Designing a minibinder for a KOW domain-containing protein

The target is a KOW domain-containing protein from Ostreococcus mediterraneus, possibly just one domain of it.

Target sequence: MGLLRNRKKSATKNETSIKHTSHMVGTIMRTPSALNGCAKSKYEVLHVHDGMARVRPLGMDQELHISVDKLLTVVPAIGGRVRVLKGRCAGSIGKVVELDVRTQKLRVSLENGQDTQESEEKFTFHEVSKLFENSSTD

The starting minibinder, 64 residues long: MKYVKVKINGLIVEVEEEMLLELIKIAKRDGYEEIQLAYYDLNDDDPNDIVVGWYRLKDIEILQ

Predicted structure:
């Protein structure tokens, strides 16, 4: 069951601090609590280096640094866009087509990265995060 | 569907109670240290977003 772990024995601890953290750039992530005393707890991830993320709180101009270990994924409602952060299809972008909060799983219609048609893949909520999108869309 | 308030690292959120209790029960039974929680923060700019994180069992306080 992918919802349970022993952090000291889990390989995902090391994966979070190495390569797979680069895929969170351009996504929205969240902290468990407001780190700087403001009401905002969601951030656009701008850059990740050596276990630290440079982020911008949504709706603000300033930037701050947060340990990647404190960042949580954000899963949008059906129709929202996500990027896959780890595991199968890491780096891919797609739309949420199905959510199951009780099992913490989602189905994503992945956008074609090459010549293949869009495919639907299943992920856990921890494996994806909401794509940051300005007012402009592609 | 019954939601319960939970305090995690100074944050108070609402989690579906049956899901939470089932995960805690299984984790304690099988000796896991952390569970993955998914929840809605109704005070968020987009309350339809689901927030997901790994939390240590000892950091989870169910409020009654």
């Amino acid at each position: 069951m992918g919802l349970l772990r022993n952090r000291k024995k889990s390989a995902t601890k090391n994966e979070t601090s190495i390569k797979h953290t680069s895929h969170m750039v351009g996504t929205i992530m969240r902290t468990p609590s407001a780190l700087n005393g403001c009401a905002k707890s969601k951030y656009e991830v701008l850059h990740v280096h050596d276990g630290m993320a440079r982020v911008r709180p949504l709706g603000m101009d300033q930037e701050l640094h947060i340990s990647v270990d404190k960042l949580l994924t954000v899963v949008p409602a059906i129709g929202g866009r996500v990027r896959v952060l780890k595991g199968r299809c890491a780096g891919s972008i797609g739309k949420v087509v199905e959510l199951d909060v009780r099992t913490q799983k989602l189905r994503v219609s992945l956008e074609n990265g090459q010549d293949t048609q869009e495919s639907e893949e299943k992920f856990t909520f921890h494996e994806v995060s909401k794509l940051f999108e300005n007012s402009s869309t592609d | 569907m019954k939601y319960v308030k939970v305090k995690i690292n100074g944050l108070i959120v609402e989690v579906e109670e049956e899901m939470l209790l089932e995960l805690i029960k299984i984790a304690k039974r099988d000796g896991y240290e952390e569970i993955q929680l998914a929840y809605y923060d109704l005070n968020d700019d987009d309350p339809n977003d689901i927030v997901v994180g790994w939390y240590r069992l000892k950091d989870i306080e169910i409020l009654q």

The site includes the target's N-terminal stretch from Gly2 to Lys8, a strand running from Leu72 to Val75, the basic residues Arg30, Lys42 and Lys130, and a patch around Val101, Arg102, Gln104, Phe125 and His126. All structures and binding effects described here are computed predictions, not measurements.

Each round makes substitutions in the parent sequence, the best design so far, and compares the variant with it.

Round 1. Does the variant with E33Y, E34K and A38I show enhanced affinity over the parent sequence? Result: No, predicted affinity is diminished. In the parent, binder Glu33 and Glu34 form backbone hydrogen bonds with target Arg5, and Glu34 makes salt bridges to Arg5 and Arg7. Binder Ala38, on the third strand, rests against target Gln104 and Phe125. The variant has no reliable pose. Lysine may repel the arginines and isoleucine may crowd its neighbors, but the effects cannot be separated.

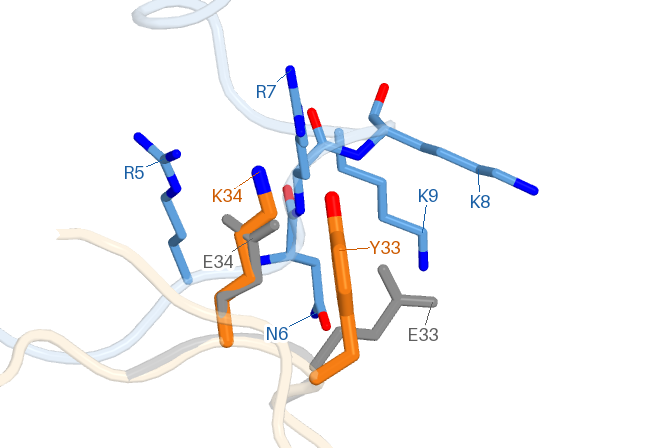
E34K and E33Y, overlaid on the parent's pose near target Arg5 to Lys9, with old side chains gray, new ones orange and target residues blue. Only one of the repeated predictions is pictured each time, with dashes for its possible hydrogen bonds; the text goes by what most predictions agree on, which may be fewer bonds.

Round 2. If we swap in D46N, does the binder hold the target any differently? Result: Not really; the predicted hold is about the same. Binder Asp46, in an acidic loop, loses its salt bridge to target Lys130, and asparagine only grazes Lys42 and Lys130. Nearby binder Asp49 also pairs with Lys130, which may make this charge dispensable. The parent stays.

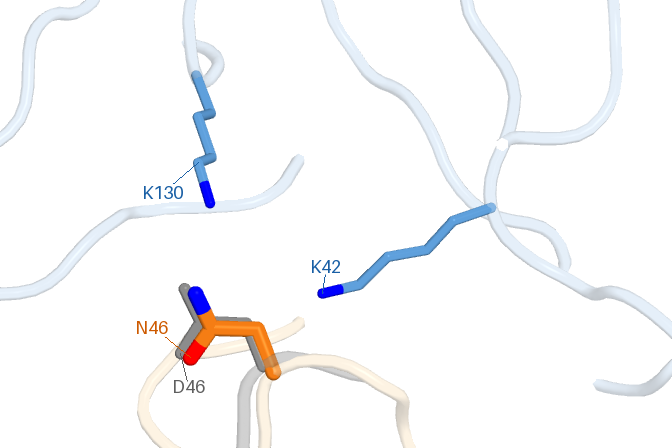
D46N beside target Lys42 and Lys130.

Round 3. Is there any binding penalty from Y55W? Result: None is predicted, and no bonus either. Binder Tyr55, on the fourth strand, lies against target Pro32, whereas tryptophan finds no lasting contact. That suggests the Pro32 contact contributes little, and the parent stays.

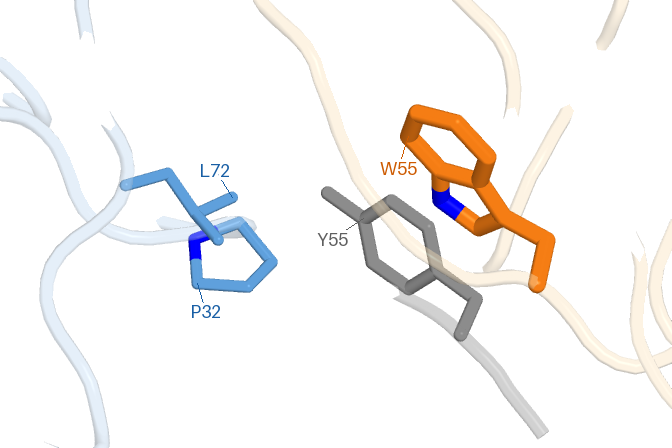
Y55W with target Pro32 and Leu72.

Round 4. Is the V15I variant predicted to bind more strongly? Result: No, it appears comparable. Neither valine nor isoleucine at this position on the binder's second strand keeps contact with the target, so the extra carbon has little to offer the interface. The parent is unchanged.

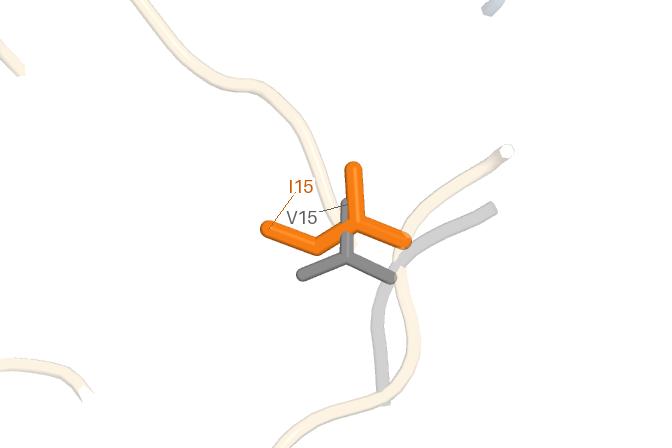
V15I, with no target residue close enough to draw.

Round 5. Suppose L11F, L23A and D49R were introduced. What would happen to binding? Result: It is predicted to weaken. Binder Leu11 touches target Pro32, and the binder's helical Leu23 meets target Leu3. The loop residue Asp49 forms salt bridges with target Lys42 and Lys130. No dependable pose emerges for the variant. Arginine between two lysines and a shortened hydrophobic side chain are both plausible causes.

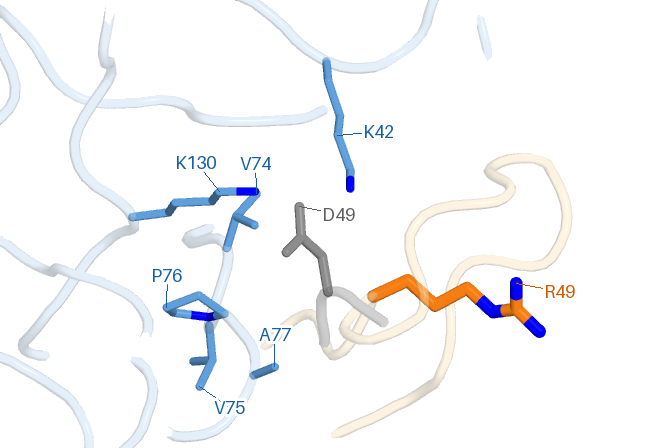
D49R among target Lys42, Val74 to Ala77 and Lys130.

Round 6. Would I regret ordering the variant with E34Q, L37E and Y55E? Result: Probably; computed binding gets worse. Glutamine removes the charge that binder Glu34 offers target Arg5 and Arg7. Glutamates replace two binder strand residues, Leu37, which skims target Gln104, and Tyr55, which meets Pro32. The variant cannot be placed with confidence, so no single substitution can be blamed.

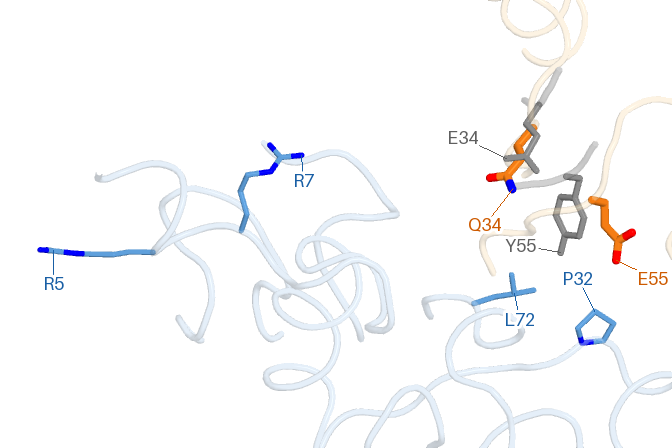
E34Q and Y55E with target Arg5, Arg7, Pro32 and Leu72.

Round 7. Does the variant with M19Q and D45P show enhanced affinity? Result: Yes, predicted affinity is enhanced. In the binder's helix, Met19 only brushes target Val101, Arg102 and Gln104. Gln19 hydrogen-bonds to the Val101 backbone and to Gln104, and nestles against Arg102. In the binder's loop, Pro45 gives up the salt bridge from Asp45 to target Lys40. The amide seems well matched to its polar surroundings, though proline could also help by stiffening the loop. Both substitutions enter the parent sequence.

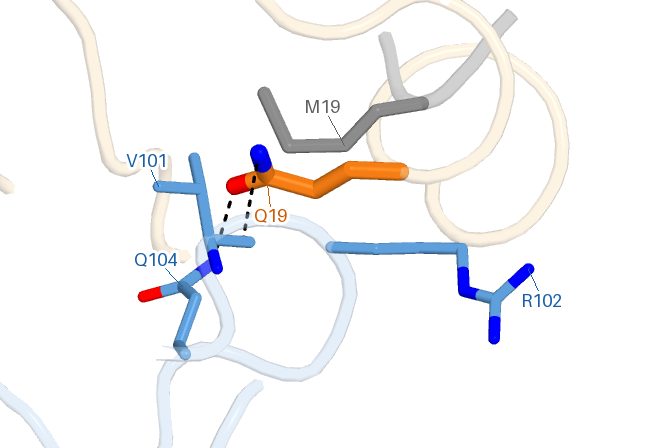
M19Q beside target Val101, Arg102 and Gln104.

Round 8. If we swap in Q19V, Y55F and R56Y, does the binder's hold change? Result: Yes, it loses much of its predicted hold. Binder Val19 still touches target Arg102 but cannot make glutamine's hydrogen bonds. On the binder's fourth strand, Phe55 loses faint contacts with target Pro32 and Leu72, and Tyr56 lacks the contact Arg56 had with the like-charged target Arg7. The missing hydrogen bonds are a likely, though unisolated, cause.

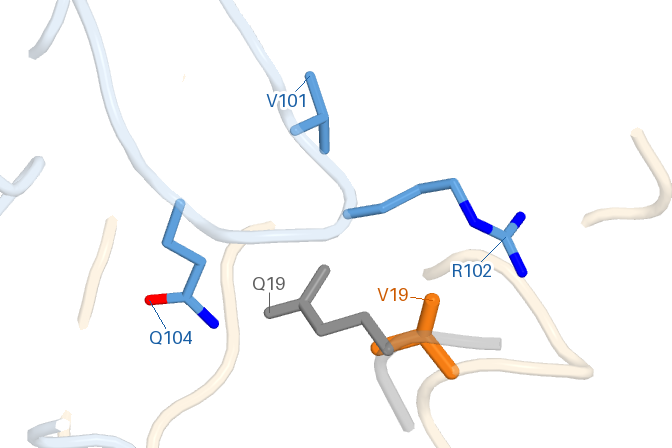
Q19V beside target Val101, Arg102 and Gln104.

Round 9. Is there any binding penalty from Q19T with Y40V? Result: Yes, a large one is predicted. Threonine is polar but probably too short to reach target Val101 and Gln104 as binder Gln19 does. Binder Tyr40, on the third strand, has only a glancing contact with Val101, though it might support the fold. The variant's pose is too uncertain to distinguish these explanations.

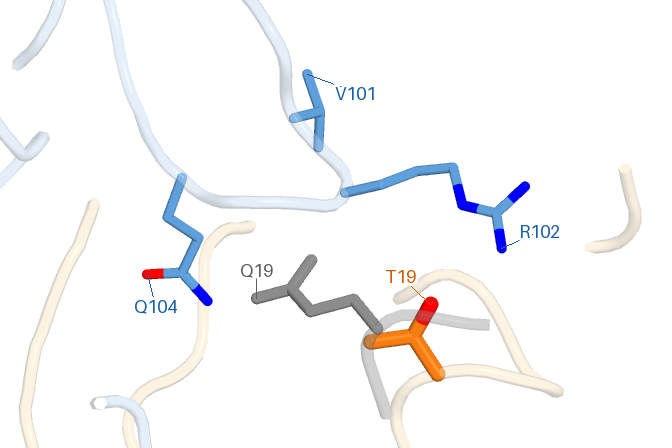
Q19T near target Val101, Arg102 and Gln104.

Round 10. Is the D49N variant predicted to bind more strongly? Result: No, it appears to bind far more weakly. Binder Asp49 sits against target Val74 and pairs with both Lys42 and Lys130. Asparagine keeps nearly the same shape without the charge, and no reliable pose remains. Since this is the only substitution, the negative charge itself appears important, much more so than at binder position 46.

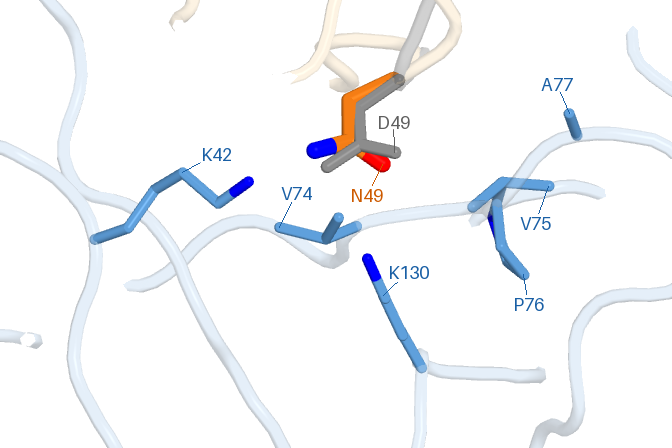
D49N among target Lys42, Val74 to Ala77 and Lys130.

Round 11. Suppose I26M, D49Q and I50M were introduced. What would happen to binding? Result: It is predicted to weaken sharply. The binder's helical Ile26 contacts target Leu4, while Ile50 pairs its backbone with target Val75 and leans on Phe125. The variant has no convincing pose. Losing the Asp49 charge could suffice, as in round 10, so the methionines cannot be judged.

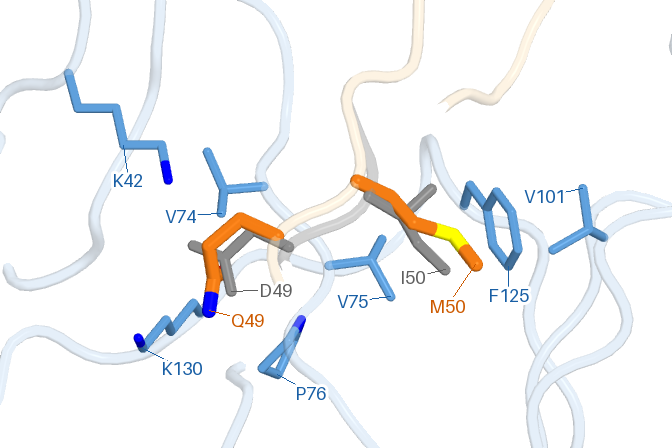
D49Q and I50M near target Lys42, Val75, Phe125 and Lys130.

Round 12. Would I regret ordering W54M? Result: No, it improves predicted binding. Binder Trp54, on the fourth strand, lies against target Leu3, Leu4 and Arg5, while methionine holds no steady contact in this model. The contacts do not readily explain the gain, although binder Arg56 no longer sits close to the like-charged target Arg7. Met54 is carried forward.

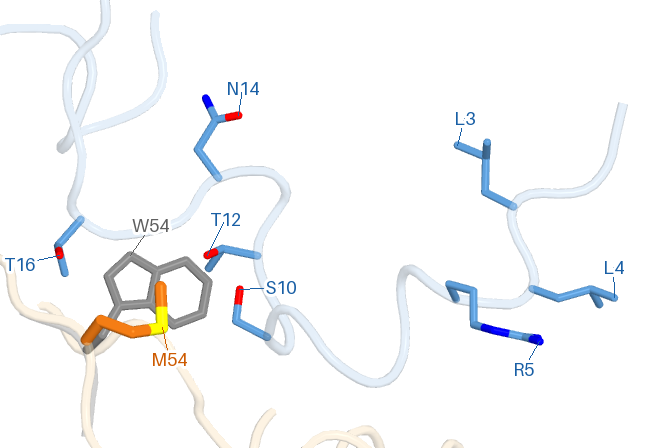
W54M with target residues including Leu3, Leu4 and Arg5.

Round 13. Does the V52S variant show enhanced affinity? Result: No, predicted affinity is greatly diminished. Binder Val52 pairs its backbone with target Thr73 and presses its side chain against Phe125 and His126. With serine, the model finds no dependable pose. Serine has the same backbone groups, so the loss probably reflects valine's hydrophobic packing and its stronger preference for strands.

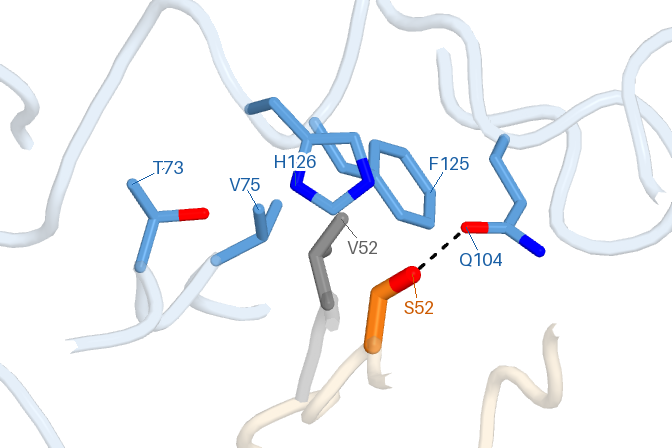
V52S with target Thr73, Val75, Gln104, Phe125 and His126.

Round 14. If we swap in Q19L, D30M and E34W, does the binder hold on any differently? Result: Yes, its predicted hold is far weaker. Leucine cannot reproduce the hydrogen bonds from binder Gln19 to target Val101 and Gln104. Binder Asp30, in the helix, and Glu34 have no steady target contact in this parent. The variant's placement is uncertain, but the outcome fits the earlier replacements of Gln19.

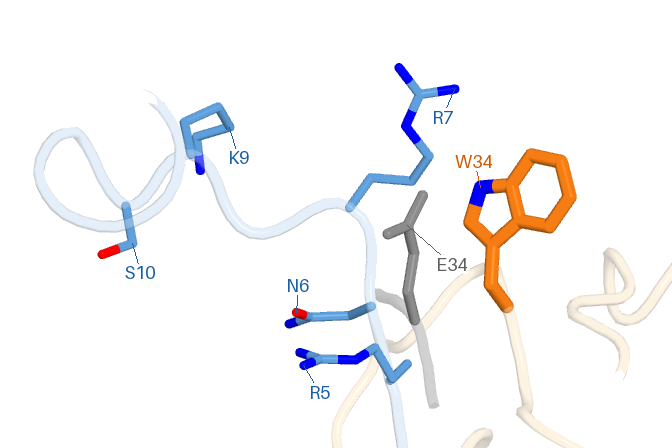
E34W near target Arg5, Asn6, Arg7, Lys9 and Ser10.

Round 15. Is there any binding penalty from I24L? Result: None; the prediction is a bonus. Neither residue at this helical binder position stays in touch with the target, and binder Gln19 even loses its hydrogen bond to target Val101. Contacts do not account for the gain; leucine's greater helix preference might. Leu24 joins the parent sequence.

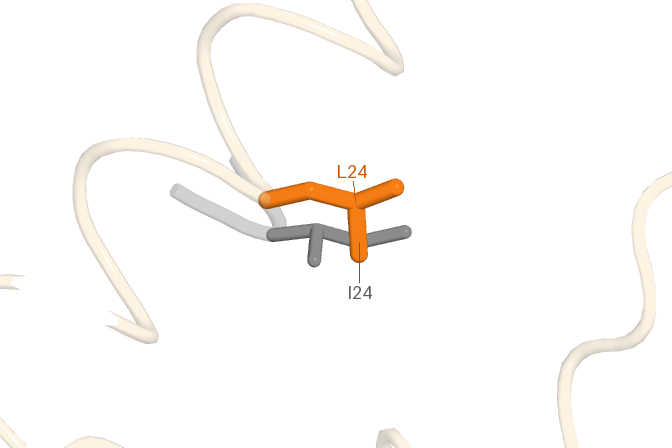
I24L, with no target residue close enough to draw.

Round 16. Is the variant with L11I, E18K and Q36R predicted to bind more strongly? Result: Yes, it appears to. On the binder's third strand, Arg36 keeps glutamine's backbone bonds to target Leu3 and Gln104, but trades a side-chain bond to Gln104 for one to the Gly2 backbone. Binder Lys18 still touches target Arg102 without glutamate's salt bridge, and Ile11 remains peripheral, near target Pro32. Binder Gln19 regains its bond to Val101. Arginine's reach may help, but credit cannot be divided, and all three are carried forward.

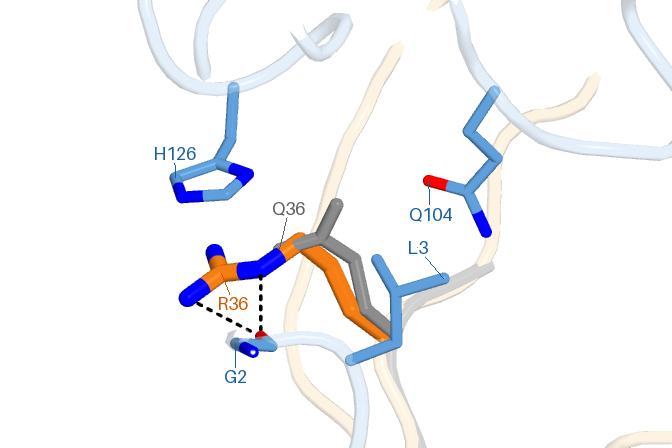
Q36R with target Gly2, Leu3, Gln104 and His126.

Round 17. Suppose L23G were introduced. What would happen to binding? Result: It is predicted to weaken greatly. Glycine erases the contact between binder Leu23 and target Leu3. Binder Gln19, Glu22 and Ile26 also lose interactions with target Val101, Arg102 and Leu4, respectively. Such widespread losses suggest that glycine loosens the helix as well as removing a hydrophobic contact. The parent stays.

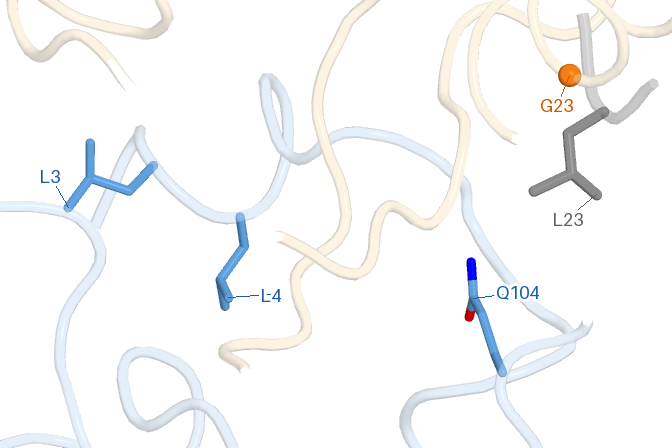
L23G with target Leu3, Leu4 and Gln104.

The best design comes from round 16 and carries L11I, E18K, M19Q, I24L, Q36R, D45P and W54M. It is predicted to bind far better than the starting design, with a confidently modelled interface.

Final sequence: MKYVKVKINGIIVEVEEKQLLELLKIAKRDGYEEIRLAYYDLNDPDPNDIVVGMYRLKDIEILQ

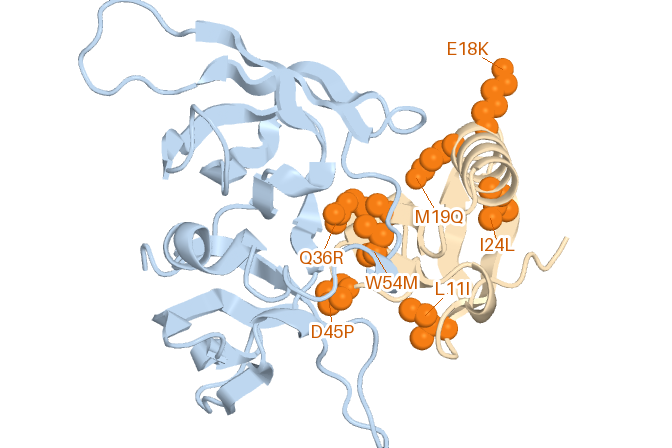
The final complex, with the target pale blue, the binder pale orange and side chains that differ from the start as orange spheres.

The predictions favor a binder that pairs backbones with the target in two places: binder Ile50 and Val52 with target Val75 and Thr73, and binder residues 33 to 36 with target Leu3 and Arg5. Single substitutions give the clearest support to a negative charge at binder position 49, between target Lys42 and Lys130, a hydrophobic strand residue at 52, against Phe125 and His126, and leucine at 23, against Leu3. Evidence from combined substitutions also favors glutamine at binder position 19, reaching target Val101 and Gln104.

In the binder, the predictions prefer methionine to tryptophan at 54 and leucine to isoleucine at 24, for less evident reasons, and tolerate the single changes tried at 15, 46 and 55. They argue against neutralizing Asp49, making position 52 small and polar, putting glycine at 23 and, less directly, replacing Gln19 with a short or nonpolar side chain.